# Fitting a nanobody to an acidic, helical surface

How does a binder grip a surface where charged and oily groups sit side by side? This site on a retrotransposon gag domain-containing protein from Cajanus cajan mixes aspartates and glutamates, which are costly to pull out of water, with hydrophobic side chains that favor burial.

The target sequence: MTLEKFDGTTDPEEHLDAFVTQISLYTDDEAIMCKVFPTSLRGPALNWFTRLPPGSVDSFTTLSSRFVIQFATSRPHQLTSIALINIRQEKKESLRTFMERFGKMTLSIRNLDPAVAMHHLTTALRGF

The starting nanobody: QVQLQESGGGLVQAGGSLRVSCAASGRGFNLMLVAWFRQAPGKEREFLAAMTFLGRTDYGDSVRGRFTISRDYAKNSVDLQLDGLRPEDTAVYYCAAAFGARIRRSPSEYEYWGQGTQVTVSS

All structures and binding changes here are computed by a prediction model rather than measured. Residues are numbered sequentially along each chain, without an antibody numbering scheme. Each variant is made from, and compared with, the running best, initially the starting nanobody.

## Charges across the binding loops

Problem: R56Q would impair recognition of the target. True?

Solution: Not true; predicted recognition stays steady. In the binder's CDR2 loop, Arg56 forms a salt bridge with target Glu13 but sits near the target's positive Arg75. Glutamine only grazes Glu13, and binder Phe99 loses contact with target Val20. Removing an attraction and a repulsion together may roughly cancel out. Arg56 stays.

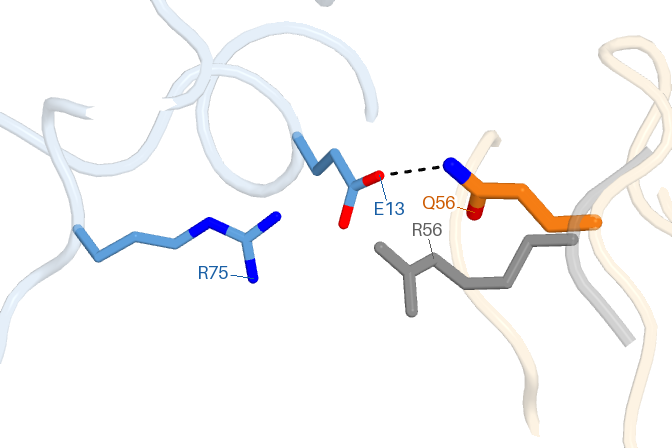
R56Q beside target Glu13 and Arg75, with the old side chain gray, the new one orange and target residues blue. Here and below, any dashes link polar atoms that lie close in one sampled model; the description keeps to bonds found in a majority of the models.

Problem: Is E111D likely to hurt the interaction?

Solution: No, the modelled interaction stays about the same. Neither acid at this CDR3 position keeps a contact with the target, so the shortening probably goes unnoticed. Glu111 stays.

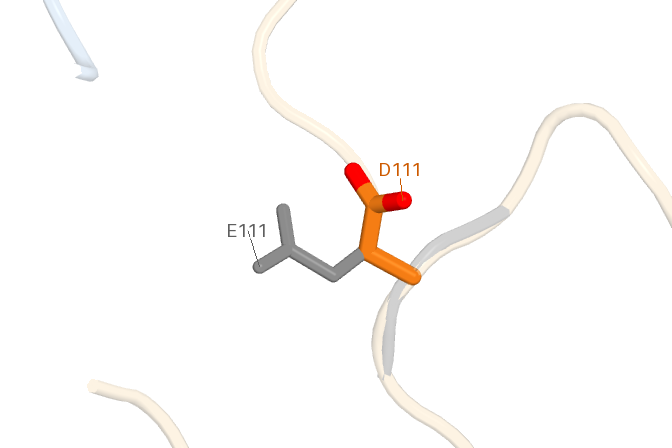
E111D, with the old binder laid onto the new pose and no target residue close enough to draw.

Problem: Is L33D affinity-enhancing, affinity-reducing or affinity-neutral?

Solution: Affinity-neutral, by prediction. Leu33 in CDR1 has no steady partner, whereas aspartate brings a negative charge near target Asp17. Binder Arg104 loses its salt bridge to Asp17. Binder Arg102 gains one, perhaps compensating, while giving up its backbone hydrogen bond there and its packing against target Glu14. Leu33 stays.

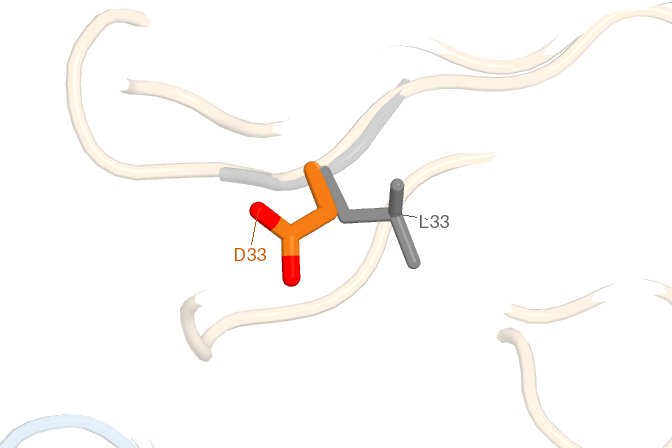
L33D, with the old binder overlaid on the new pose and no target residue within drawing range.

Problem: What happens to binding in the R27S variant?

Solution: It is predicted to stay put. Arg27 in CDR1 lies against target Asp28 and forms a salt bridge with it. Serine offers a hydrogen bond instead, apparently an adequate substitute. Arg27 stays.

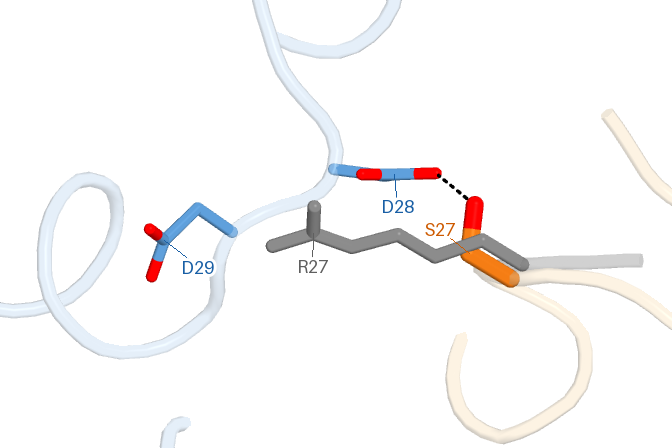
R27S with target Asp28 and Asp29.

Problem: R104A: good idea or bad idea for binding?

Solution: Predicted binding drops sharply. Arg104 in CDR3 pairs with the negative charge of target Asp17, which alanine cannot do. That loss is a plausible cause, but the variant cannot be placed reliably on the target, so its contacts are unknown. Arg104 stays.

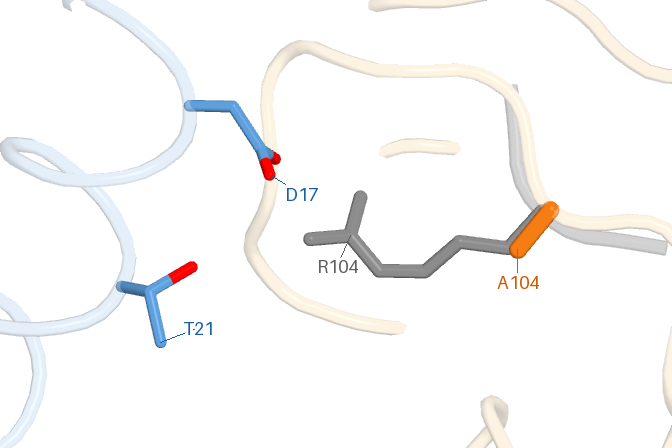
R104A with target Asp17 and Thr21.

## Around the target's Met33 and Ser24

Problem: Does L31V leave the nanobody binding better or worse than the running best?

Solution: Better, by prediction. Leu31 in CDR1 rests against target Glu30 and Met33. Valine keeps both and adds target Phe60, while binder Leu54 picks up target Ser65. A shorter side chain touching more suggests that the loop settles closer. L31V is carried forward as the running best.

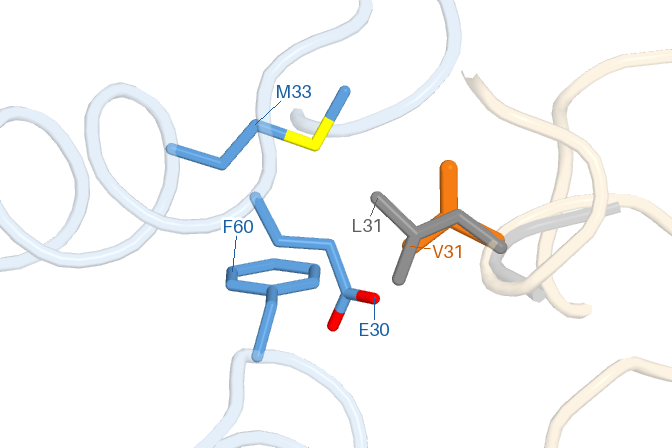
L31V with target Glu30, Met33 and Phe60, the old binder laid onto the new pose.

Problem: V31H would impair recognition of the target. True?

Solution: True, predicted recognition is greatly impaired. Histidine hydrogen-bonds to target Glu30 and still touches Met33, but loses valine's contact with Phe60. Binder Arg27 also loses its salt bridges to target Asp28 and Asp29, and binder Phe53 parts from target Thr61. The larger, polar ring may prevent close seating. Val31 stays.

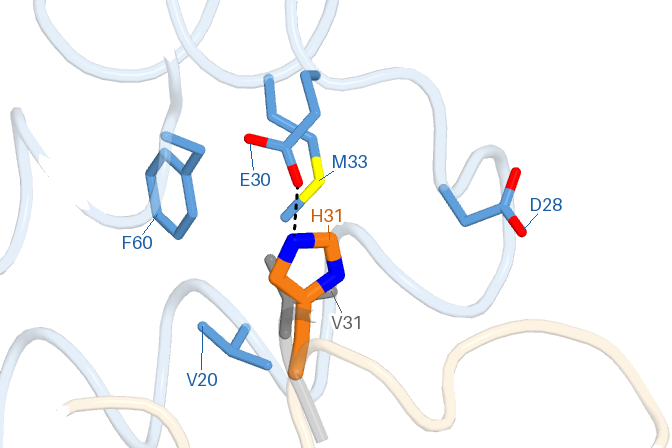
V31H among target Val20, Asp28, Glu30, Met33 and Phe60.

Problem: Is F99E likely to hurt the interaction?

Solution: Yes, it is expected to hurt badly. Phe99 in CDR3 covers target Val20 and Ser24, whereas glutamate retains only Ser24. Binder Arg56 also ends up near the target's like-charged Arg110. An acid is probably a poor substitute for a ring covering hydrophobic surface on an already acidic site. Phe99 stays.

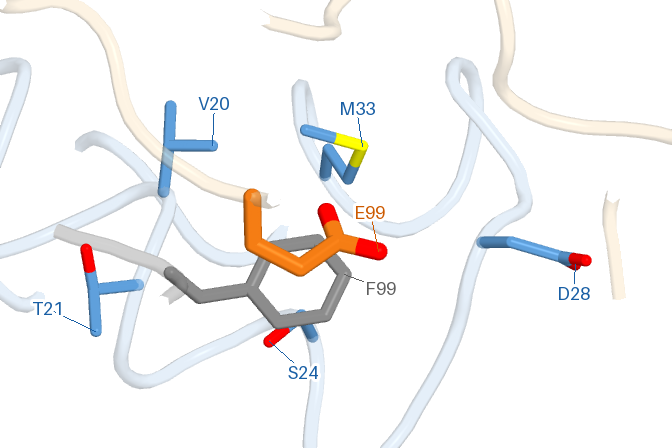
F99E among target Val20, Thr21, Ser24, Asp28 and Met33.

Problem: Is G28R affinity-enhancing, affinity-reducing or affinity-neutral?

Solution: Strongly affinity-reducing, as modelled. Gly28 in CDR1 just brushes target Asp28. Arginine leans on that residue and hydrogen-bonds to the backbone of target Ser24, but binder Val31 and Phe53 lose target Phe60 and Thr61, respectively. Added bulk or lost glycine flexibility may unseat the packing nearby. Gly28 stays.

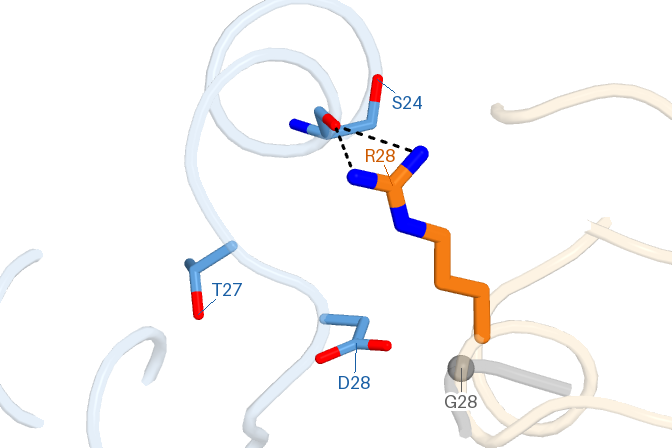
G28R with target Ser24, Thr27 and Asp28.

Problem: What happens to binding in the A98V variant?

Solution: It is predicted to go up. Neither alanine nor valine at this CDR3 position holds a target contact. However, neighboring Phe99 now reaches target Met33, so valine may help by shaping the loop. The gain comes despite binder Arg56 approaching target Arg75. A98V joins L31V in the running best.

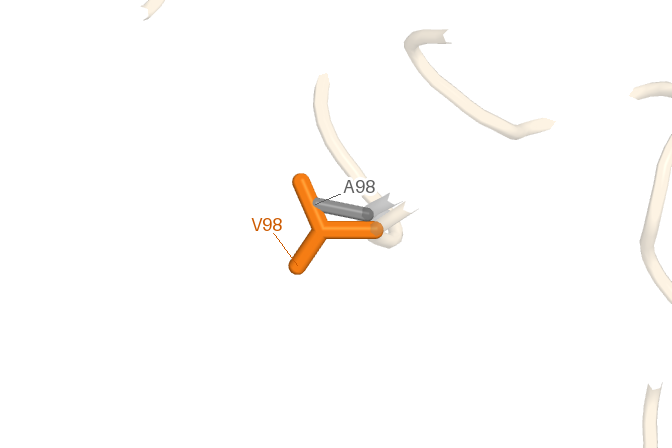
A98V, with no target residue near enough to draw.

## Along the target's helices

Problem: F53Y: good idea or bad idea for binding?

Solution: Neither, really; computed binding holds steady. Phe53 in CDR2 nestles against target Leu16, Val20, Thr61 and Ser64. Tyrosine adds a hydrogen bond to Ser64 but loses Leu16, apparently an even trade. Phe53 stays.

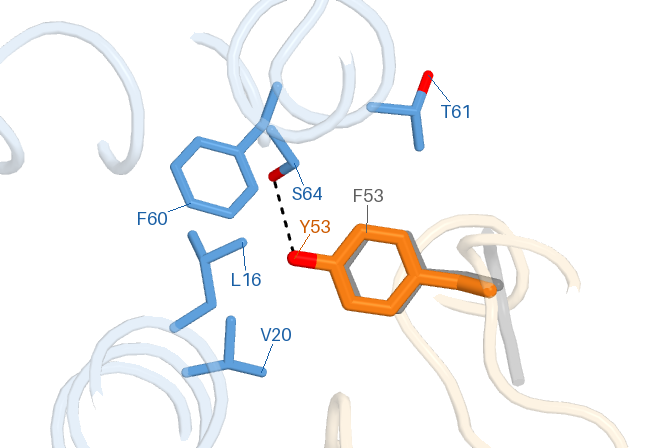
F53Y among target Leu16, Val20, Phe60, Thr61 and Ser64.

Problem: Does R104I leave the nanobody binding better or worse than the running best?

Solution: Worse, by prediction. The salt bridge to target Asp17 disappears, isoleucine finds no lasting partner, and binder Phe53 loses target Thr61. Together with the alanine replacement, this suggests that the position needs arginine's charge and reach, which hydrophobic bulk cannot supply. Arg104 stays.

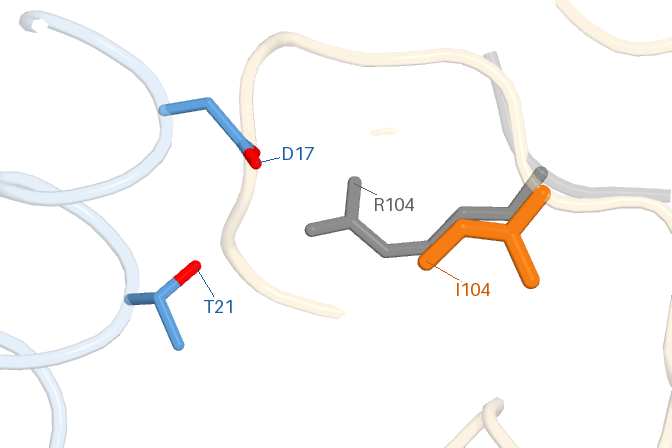
R104I with target Asp17 and Thr21.

Problem: G100Y would impair recognition of the target. True?

Solution: Not true; modelled recognition stays steady. Gly100 in CDR3 skims target Asp17, Val20 and Thr21. Tyrosine settles against Thr21, and binder Arg56 moves clear of target Arg75. The contacts do not explain why this brings no gain. Gly100 stays.

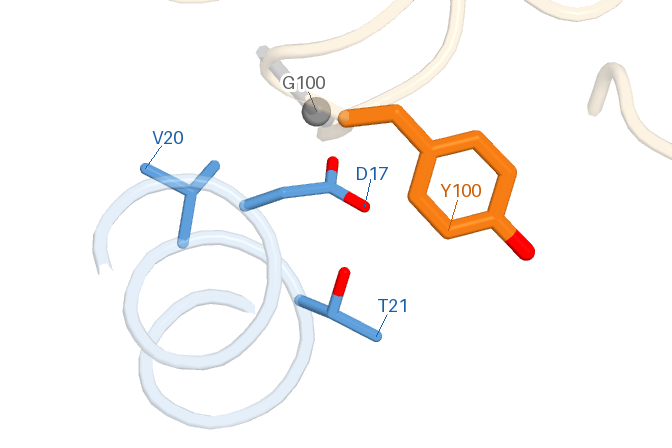
G100Y with target Asp17, Val20 and Thr21.

Problem: Is R102K likely to hurt the interaction?

Solution: No, the interaction is expected to stay about the same. At this CDR3 position, lysine preserves arginine's packing and backbone hydrogen bond with target Asp17. It adds packing and a salt bridge with target Glu14, though the cost of shedding water may offset these. Arg102 stays.

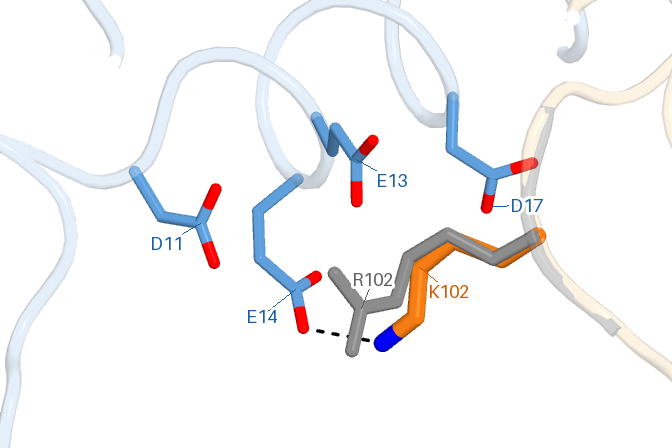
R102K with target Asp11, Glu13, Glu14 and Asp17.

Problem: Is V31L affinity-enhancing, affinity-reducing or affinity-neutral?

Solution: Strongly affinity-reducing, by prediction. In the running best, Val31 touches target Val20, Glu30, Met33 and Phe60. Restoring leucine keeps only Glu30 and Met33. Binder Asn30 loses its backbone hydrogen bond to target Thr61, and binder Phe99 leaves target Asp28 and Met33. As with histidine, a larger side chain seems to disturb the surrounding fit. Val31 stays.

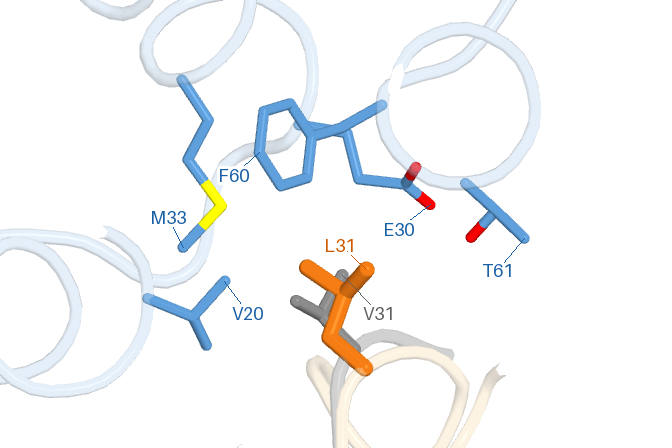
V31L among target Val20, Glu30, Met33, Phe60 and Thr61.

## The whole interface

The overall best is L31V/A98V, which has a confidently modelled interface and is predicted to bind far better than the starting nanobody.

Its sequence: QVQLQESGGGLVQAGGSLRVSCAASGRGFNVMLVAWFRQAPGKEREFLAAMTFLGRTDYGDSVRGRFTISRDYAKNSVDLQLDGLRPEDTAVYYCAAVFGARIRRSPSEYEYWGQGTQVTVSS

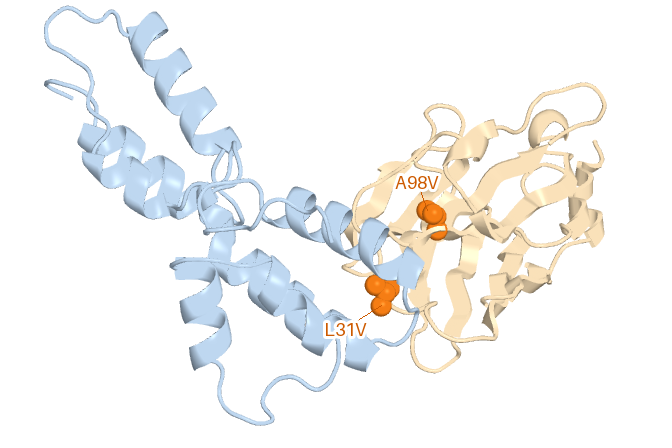
The final complex, with the target pale blue, the binder pale orange and the L31V/A98V side chains as orange spheres.

The predictions favor a closely seated hydrophobic center. On the binder, that means compact valine at 31 against target Val20, Met33 and Phe60, phenylalanine at 99 over target Val20 and Met33, and valine at 98, probably as indirect support. Either phenylalanine or tyrosine serves at binder position 53.

Around that center, they favor binder Arg104 facing target Asp17. Binder positions 27, 56 and 102 tolerate the polar or charged replacements tried, and an extra hydrogen bond or salt bridge need not improve predicted binding.

They argue against larger side chains at binder position 31, an acid at 99, nonpolar replacements at 104, and arginine in place of glycine at 28, where new contacts come with lost packing at the center.